Design review of a nanobody against a bacterial DUF5329 protein

A loop methionine, set beside a helical surface of aromatic and charged side chains, was the most distinctive residue of the site. The target was a bacterial DUF5329 domain-containing protein, and the binder was a nanobody (VHH) of 119 residues. Every structure and outcome described here came from computation, and none was measured in an experiment.

Target sequence: MLMILSFHTSCFAGTTEEIASLLLFVEQSGCTFIRNGKHYDAPEARKHIAKKYNYFKDRIHTAEEFIHYSATKSTMSGQPYRVVCNGEGMTSSDWLLAELDKVRTTILEEDHETPDNNTDD

Starting nanobody: QVQLVESGGGLVQAGGSLRLSCAASGSDFVYIKMGWYRQAPGKQRELVAAIDFDGNIKYADSVKGRFTISRDNAKNTVYLQMNSLKPGDTAVYYCNLQTLTPRGDGDYWGQGTQVTVSS

Modelled complex:
């Protein structure tokens, strides 16, 4: 019973992986990113988000905080960042939160895919 | 808790210069953006100049080429050098600081300093 203490609370490692997954998602999206009315490609957007992440890193403890502080709005203008994928636009915040939910669903399914056989005892 | 201390305002003749400074004090915040806004009687407050954590600078069109914003990171202080002053620059100038704190985003304003440009 020790416990697994489990370090399933090592969700801290899960946060790092979640953030890495979001950065990769941005980079590989092929979408257009809009900041202060200017258009950027996905690698440029990833680089910019990573730069803000590195600056705010000591205050970022969850993937939601990463999105809020690094990928949500311009520090100069306060304008929300936007993304356009296949002609459909939305805020970068909503777009990344949706992906975070998908990432978490996949991780939880992997953790909960214990064989049903183990619970039939 | 963040406090802003402004200085440098006053009365000056047209064509003259003034230098404003705004020092931020306090603990446990991350600087995001700092700058100057001004408000003349009967007008809305407007951005004059701002500098963010990454060194990006923005000026109002009306002051470009005449005003220069700079920051001393070691002192958490922003300066506004105002040259070639015109009567239309007469206003109360407010320092603004945007921060990230443990409680979330912070938005702090100085008390304002009067700049009066006489003809």
């Amino acid at each position: 019973m020790l416990m697994i203490l489990s370090f399933h609370t090592s969700c801290f490692a899960g946060t790092t992986e979640e953030i890495a997954s979001l950065l990769l998602f941005v980079e590989q999206s092929g979408c257009t990113f809009i900041r202060n009315g200017k258009h950027y490609d996905a690698p440029e957007a990833r680089k910019h988000i990573a730069k803000k992440y590195n600056y705010f890193k000591d205050r970022i403890h969850t993937a939601e905080e990463f999105i809020h502080y690094s990928a949500t709005k311009s520090t100069m203008s306060g304008q929300p960042y936007r993304v356009v994928c296949n002609g459909e636009g939305m805020t970068s915040s909503d777009w990344l939160l949706a992906e975070l939910d998908k990432v978490r669903t996949t991780i939880l399914e992997e953790d909960h895919e214990t064989p049903d056989n183990n619970t039939d005892d | 808790q963040v406090q802003l201390v402004e200085s440098g305002g006053g009365l000056v003749q047209a064509g003259g210069s003034l230098r404003l400074s705004c020092a931020a004090s306090g603990s446990d915040f991350v600087y995001i953006k700092m700058g100057w806004y001004r408000q003349a009687p009967g007008k809305q407050r407007e951005l004059v100049a701002a500098i963010d954590f990454d060194g990006n600078i923005k000026y109002a069109d009306s002051v470009k080429g005449r005003f220069t914003i700079s920051r001393d990171n070691a002192k958490n202080t922003v300066y506004l050098q105002m040259n070639s002053l015109k009567p239309g620059d007469t206003a109360v100038y407010y320092c603004n600081l945007q921060t990230l704190t443990p409680r979330g985003d912070g938005d702090y304003w100085g008390q304002g300093t009067q700049v009066t440009v006489s003809s």

Numbering ran sequentially along each chain, with no antibody scheme applied. All substitutions were in the nanobody, whose binding loops are CDR1, CDR2 and CDR3. Each mutant was built on and compared with the current lead, initially the starting design.

Mutant 1. Aspartate 28 to serine with tyrosine 31 to histidine, both in CDR1, was flagged for a large predicted loss of affinity. Asp28 had formed a salt bridge with the target's Arg59, and Tyr31 a backbone hydrogen bond with the target's Tyr55. Serine removed the charge, while histidine could in principle have kept the backbone bond. The mutant had no reliable placement on the target, so neither explanation nor new contacts could be established.

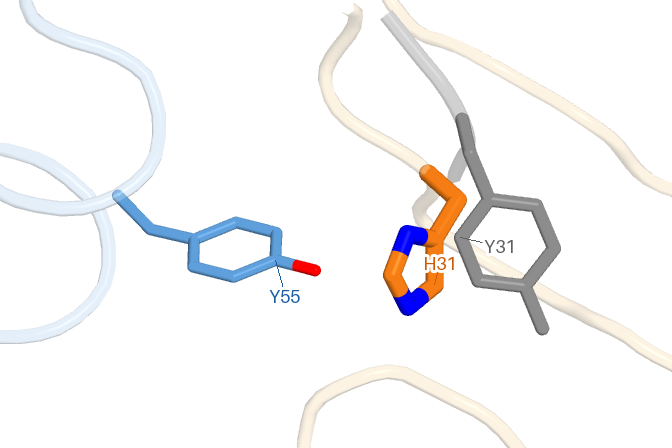
Tyrosine 31 to histidine beside the target's Tyr55, with the old side chain gray, the new one orange and target residues blue. Here and below, any dashes link polar atoms that lie close in one sampled model; the discussion ignores those that don't recur across predictions.

Mutant 2. Changing alanine 50 to isoleucine and isoleucine 57 to leucine seemed to hurt predicted binding. In CDR2, Ala50 had rested against the target's Met76, which Ile57 only grazed. The mutant's position was uncertain. A branched side chain at 50 may have crowded the methionine, although the change at 57 could also have contributed.

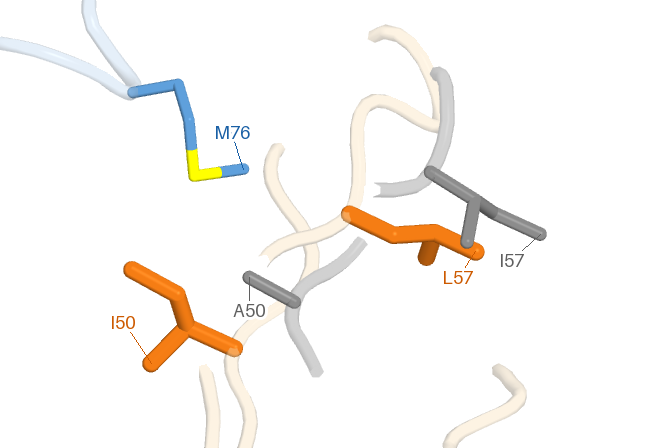
Alanine 50 to isoleucine and isoleucine 57 to leucine near the target's Met76.

Mutant 3. With tyrosine 31 to leucine and aspartate 105 to leucine, the nanobody was predicted to perform far worse than the current lead. Tyr31 had bonded through its backbone to the target's Tyr55, and Asp105 in CDR3 had brushed the target's His68 and Tyr69. No dependable complex emerged. The target's Lys73 lay near position 105, which may have made an acid more suitable there than a hydrocarbon.

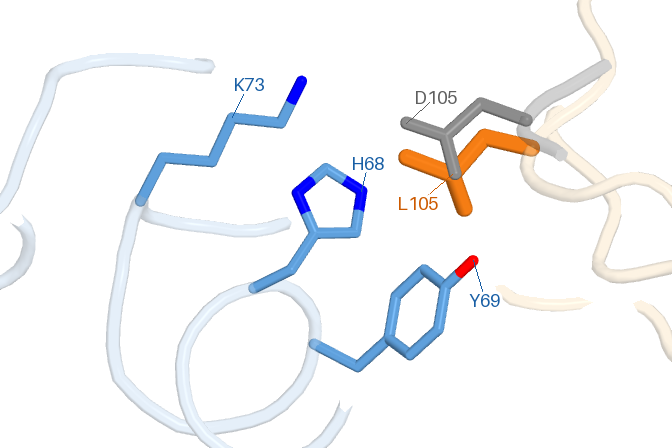
Aspartate 105 to leucine, laid onto the earlier design's pose, with the target's His68, Tyr69 and Lys73.

Mutant 4. The computed binding call for aspartate 28 to glutamine, isoleucine 32 to asparagine and aspartate 52 to phenylalanine was a large loss. Besides Asp28 and its salt bridge, this replaced Ile32, which had lain against the target's Phe56 and Thr75, and Asp52, which had hydrogen-bonded to that threonine and touched the target's Met76. The binding mode became unclear. Asparagine plausibly suited the nonpolar contact poorly, and a phenyl ring could not supply the hydrogen bond.

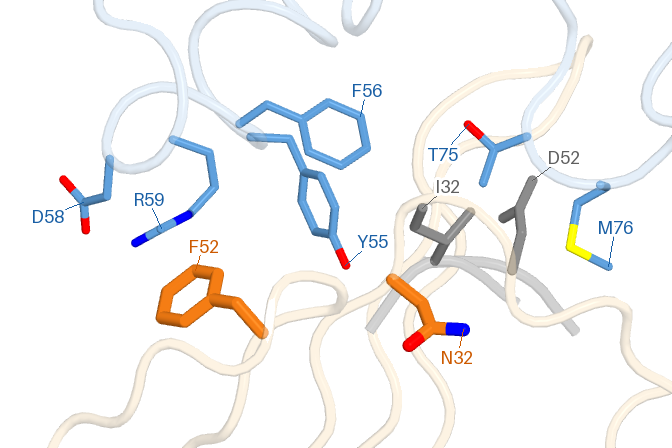
Isoleucine 32 to asparagine and aspartate 52 to phenylalanine, with target residues including Phe56, Thr75 and Met76.

Mutant 5. Phenylalanine 29 to glycine, valine 30 to threonine and tyrosine 31 to proline together were a large loss for predicted binding. Phe29 had barely reached the target's Arg59, but Val30 had nestled against the target's Tyr55, Phe56 and Arg59, next to the backbone bond from Tyr31. The mutant found no convincing fit. Threonine put a hydroxyl into a largely aromatic patch, a possible cost that could not be separated from the other CDR1 changes.

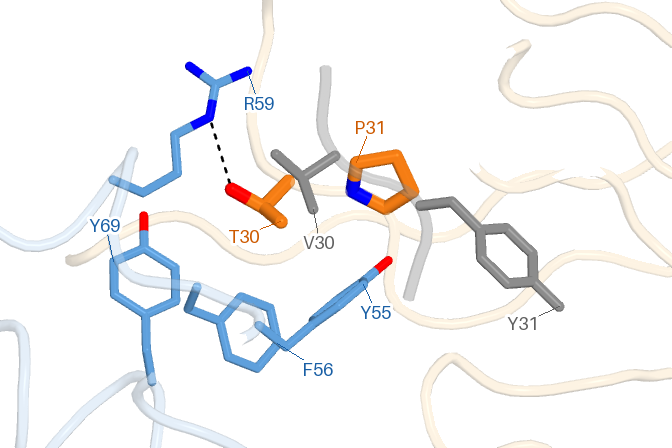
Valine 30 to threonine and tyrosine 31 to proline, with the target's Tyr55, Phe56, Arg59 and Tyr69.

Mutant 6. Aspartate 28 to glycine with aspartate 105 to glutamine was flagged for a large drop in predicted affinity. The first acid had paired with the target's Arg59, and the second had sat at the edge of the target's His68 and Tyr69. No trustworthy pose remained. Removing negative charge from a binder facing a lysine- and arginine-rich surface was one possible cause.

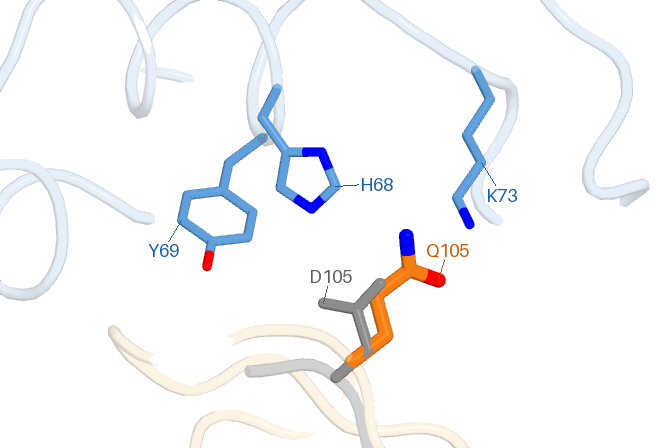
Aspartate 105 to glutamine, overlaid on the earlier design's pose, near the target's His68, Tyr69 and Lys73.

Mutant 7. Changing lysine 58 to glutamate and aspartate 105 to threonine seemed to hurt modelled binding badly. The nanobody's Lys58, in CDR2, had leaned on the target's Met76, while Asp105 had made only glancing contact. The mutant could not be placed with confidence. Methionine offered no charged partner, so the old contacts gave no reason to blame the charge reversal at 58.

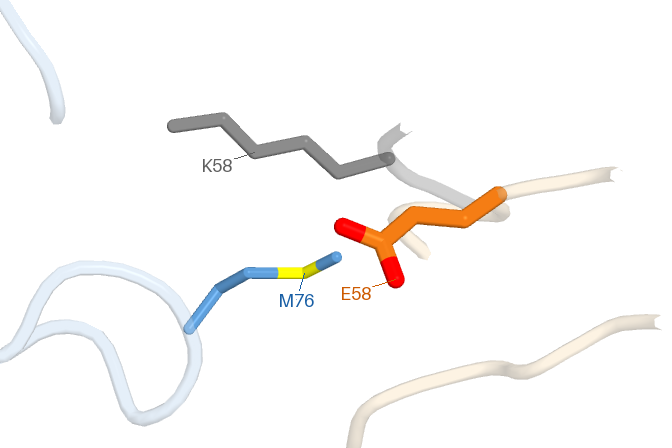
Lysine 58 to glutamate beside the target's Met76.

Mutant 8. Carrying lysine 33 to valine and aspartate 105 to threonine, the nanobody fared far worse than the current lead in the prediction. Lys33 in CDR1 had both lain against the target's Met76 and hydrogen-bonded to its backbone. The mutant's orientation was unresolved. Valine lacked the reach and the amino group for that double role, but the accompanying change at 105 prevented assigning the loss to it.

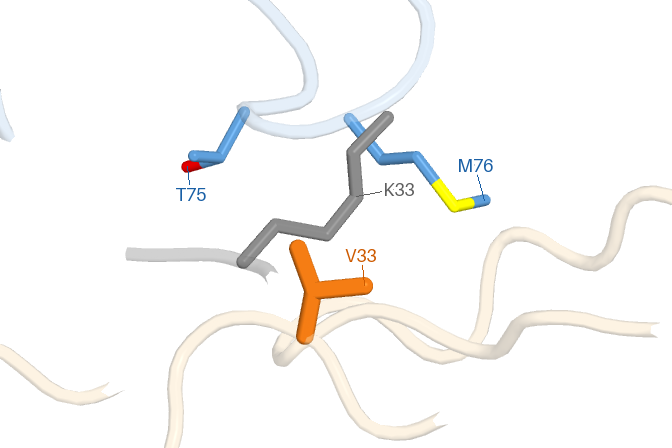
Lysine 33 to valine, with the target's Thr75 and Met76.

Mutant 9. The predicted binding call for tyrosine 31 to proline with aspartate 105 to threonine was a large loss. The original residues had supplied the backbone bond to the target's Tyr55 and light contact with its His68 and Tyr69. No reliable complex formed in the model, and these modest contacts did not explain so large a fall.

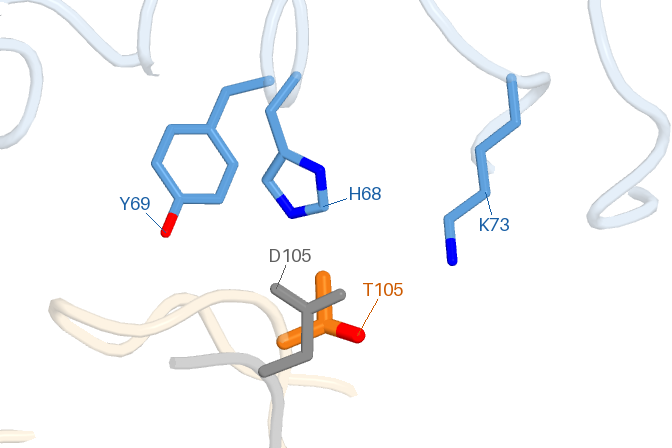
Aspartate 105 to threonine, laid onto the earlier design's pose, with the target's His68, Tyr69 and Lys73.

Mutant 10. Alanine 50 to tyrosine with aspartate 105 to threonine was a large loss for computed binding. The mutant had no well-defined position. As with isoleucine, tyrosine may have been too bulky for the space where Ala50 had met the target's Met76. However, Thr105 had now appeared in large losses with several different partners, which made it a suspect too.

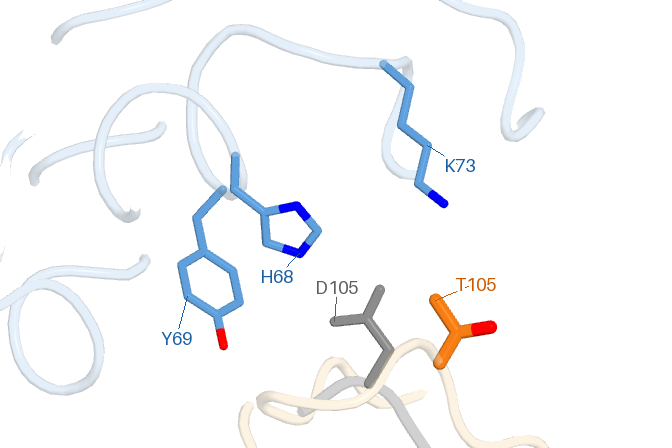
Aspartate 105 to threonine near the target's His68, Tyr69 and Lys73.

Mutant 11. Phenylalanine 53 to tyrosine with aspartate 54 to asparagine was flagged for a large predicted affinity loss. In CDR2, Phe53 had fitted among the target's Lys52, Tyr55, Phe56 and Thr75, and Asp54 had formed a salt bridge with the target's Lys51. These conservative substitutions left no credible pose. The added hydroxyl may have fitted poorly, and the neutral amide could not preserve the charge pair.

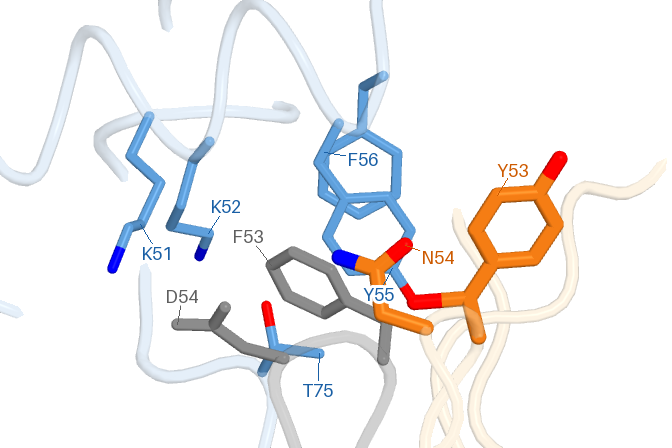
Phenylalanine 53 to tyrosine and aspartate 54 to asparagine, with the target's Lys51, Lys52, Tyr55, Phe56 and Thr75.

Mutant 12. Changing valine 30 to isoleucine and aspartate 54 to serine seemed to hurt predicted binding severely. Isoleucine kept the nonpolar character with which Val30 had met the target's Tyr55, Phe56 and Arg59, whereas serine again removed the partner of the target's Lys51. The new placement was unreliable. With mutant 11, this suggested that the acid at 54 mattered, though it was never changed alone.

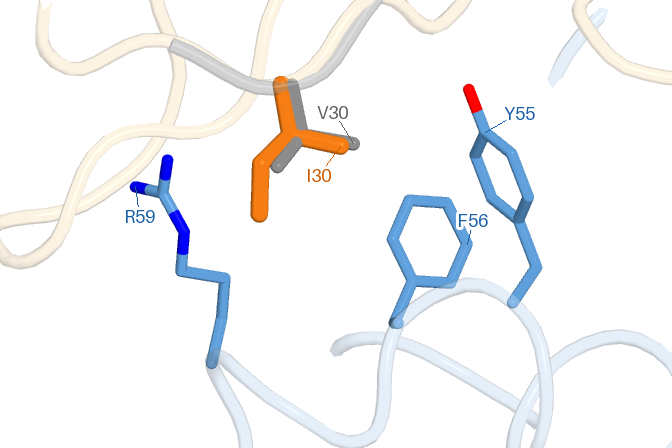
Valine 30 to isoleucine, overlaid on the earlier design's pose, with the target's Tyr55, Phe56 and Arg59.

Mutant 13. With valine 30 to proline and leucine 100 to arginine, the nanobody was expected to bind far worse than the current lead. Leu100 in CDR3 had sat against the target's Phe56, Arg59 and Tyr69, adjoining the patch covered by Val30. No clear binding mode survived. Arginine may have brought an unwelcome positive charge toward the target's Arg59, and proline may have distorted CDR1.

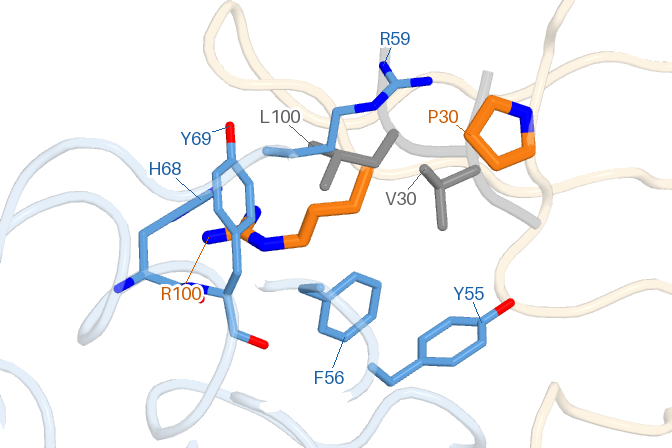
Leucine 100 to arginine and valine 30 to proline, laid onto the earlier design's pose, with the target's Tyr55, Phe56, Arg59, His68 and Tyr69.

Mutant 14. The modelled binding call for isoleucine 57 to asparagine with aspartate 105 to asparagine was a large loss. Both positions had been peripheral, with Ile57 skimming the target's Met76 and Asp105 its His68 and Tyr69. The mutant's pose was again uncertain. Asparagine kept the shape of aspartate, hinting that charge mattered at 105, but Ile57 might also have supported CDR2.

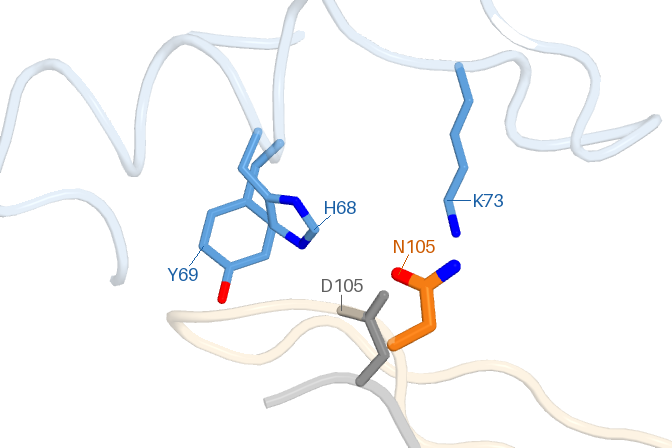
Aspartate 105 to asparagine, overlaid on the earlier design's pose, near the target's His68, Tyr69 and Lys73.

Mutant 15. Valine 30 to lysine, tyrosine 31 to proline and proline 102 to leucine together were a gain for predicted binding, and this became the current lead. Lys30 still lay along the target's Tyr55 and Arg59, adding a hydrogen bond to the Tyr55 backbone and a salt bridge with the target's Asp58. Pro31 kept the backbone bond to Tyr55, so proline was tolerated here despite mutants 5 and 9. In CDR3, Pro102 had only grazed the target's Arg59, whereas Leu102 settled against its Glu65, His68 and Tyr69, and Thr101 gained a backbone hydrogen bond to that histidine. Meanwhile the nanobody's Phe53, Lys58 and Leu100 eased away from the target's Phe56, Met76 and Arg59, respectively. The new contacts at 30 and in CDR3 probably outweighed those losses, though no single substitution could be credited.

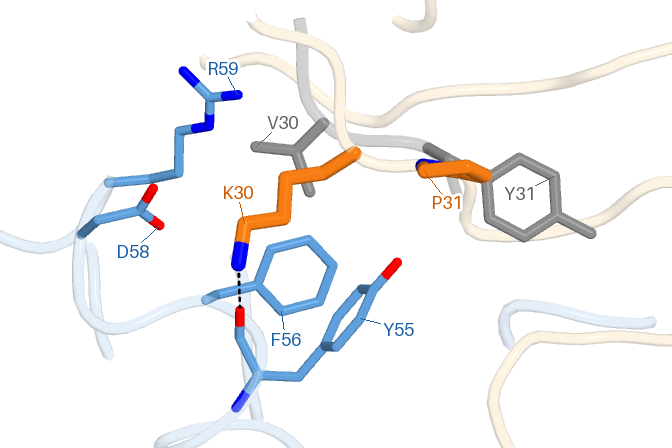
Valine 30 to lysine and tyrosine 31 to proline, with the target's Tyr55, Phe56, Asp58 and Arg59.

Mutant 16. Phenylalanine 29 to glycine with lysine 58 to aspartate was flagged for a predicted affinity gain, and both were carried forward. Gly29, like Phe29, scarcely reached the target's Arg59. The nanobody's new Asp58 rested on the target's Met76, which the lysine had by then only brushed. Asp28 lost its salt bridge to Arg59, so that pairing was dispensable in this background. Closer contact with the methionine may have helped, although glutamate at 58 had been part of a loss alongside Thr105.

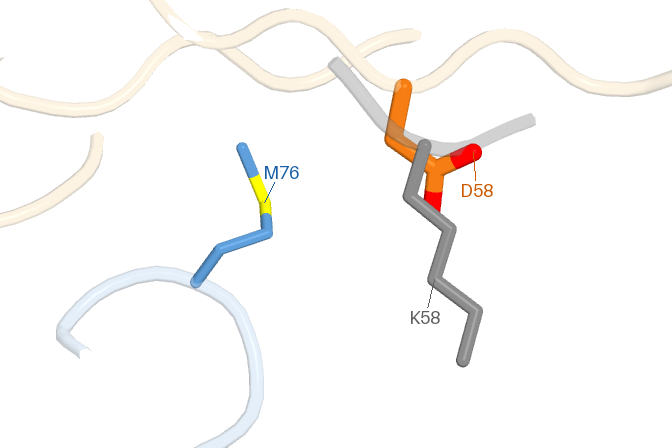
Lysine 58 to aspartate beside the target's Met76.

Mutant 17. Changing glutamine 98 to arginine and threonine 101 to aspartate seemed to help predicted binding, and both joined the current lead. In CDR3, position 98 made no lasting contact with the target before or after, and Asp101 kept the backbone hydrogen bond that Thr101 had made to the target's His68. The contacts did not explain the gain.

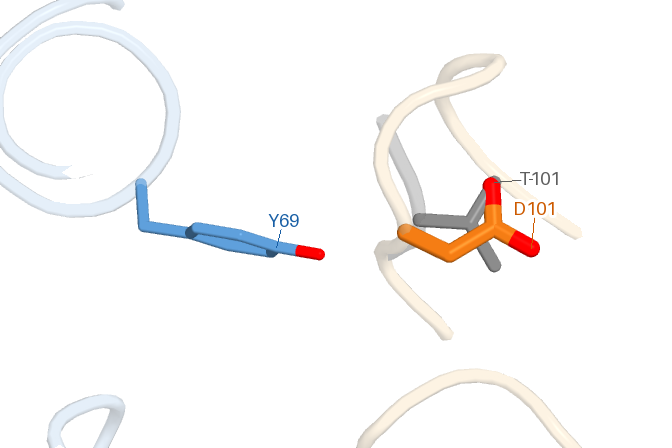
Threonine 101 to aspartate near the target's Tyr69.

Mutant 18. With leucine 102 to methionine and glycine 106 to glutamine, the nanobody was predicted to outperform the current lead, and both were kept. Met102 lay against the target's Glu65, His68 and Tyr69 and made a backbone hydrogen bond to Tyr69, just as Leu102 had in the preceding lead. Position 106 stayed clear of the target. The more flexible methionine may have fitted better, but the unchanged contacts left the cause open.

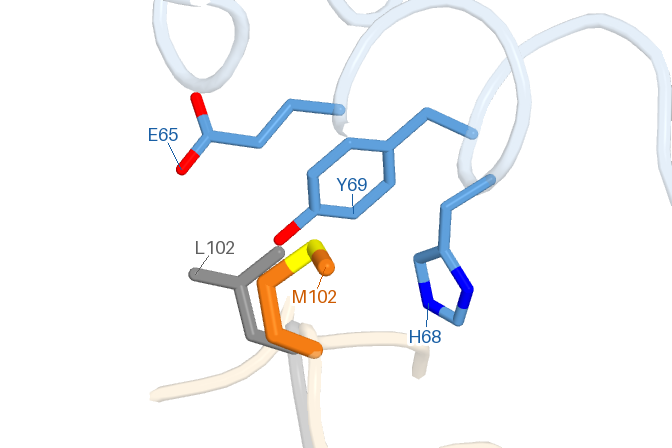
Leucine 102 to methionine, with the target's Glu65, His68 and Tyr69.

Mutant 18 was the best design overall, combining the substitutions retained from mutants 15 to 18. It was predicted to bind far better than the start, with a confidently modelled interface.

Final nanobody: QVQLVESGGGLVQAGGSLRLSCAASGSDGKPIKMGWYRQAPGKQRELVAAIDFDGNIDYADSVKGRFTISRDNAKNTVYLQMNSLKPGDTAVYYCNLRTLDMRGDQDYWGQGTQVTVSS

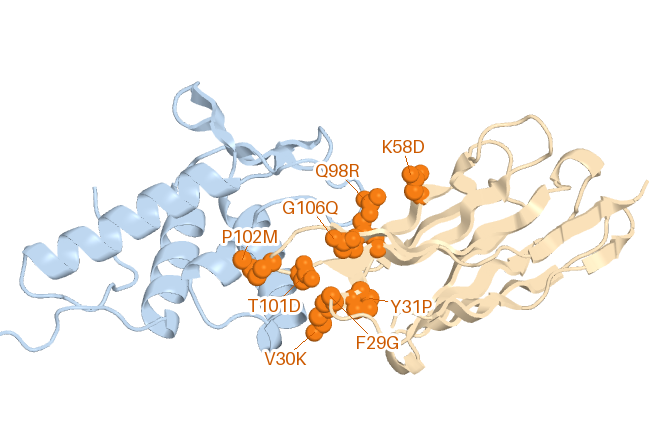
The whole final complex, with the target pale blue, the nanobody pale orange and side chains that differ from the start as orange spheres.

Since substitutions always came in groups, preferences at single positions remained inferences. The predictions favored nonpolar cover for the target's aromatic core, with Ile32 on Phe56, Phe53 on Tyr55, and Leu100 on Phe56 and Tyr69. Leucine or methionine at nanobody position 102 extended that cover across the target's Glu65, His68 and Tyr69, supported by CDR3 backbone hydrogen bonds. At the target's Thr75 and Met76, they favored keeping the nanobody's Lys33 and Asp52 as hydrogen-bonding partners, a small residue at 50, and aspartate at 58.

Around the rim, the predictions favored complementary charges: Lys30 for the target's Asp58, Asp54 for its Lys51, and Asp105 for its Lys73, a salt bridge present in the final model. The nanobody's Asp28 ended with a backbone hydrogen bond to the target's Arg59, and positions 29 and 31 accepted glycine and proline in the right company. The changes to avoid, on these predictions, were neutralizing Asp54 or Asp105, adding bulk at 50, removing the hydrogen-bonding groups at 33 or 52, and putting polar or charged groups at 32, 53 or 100.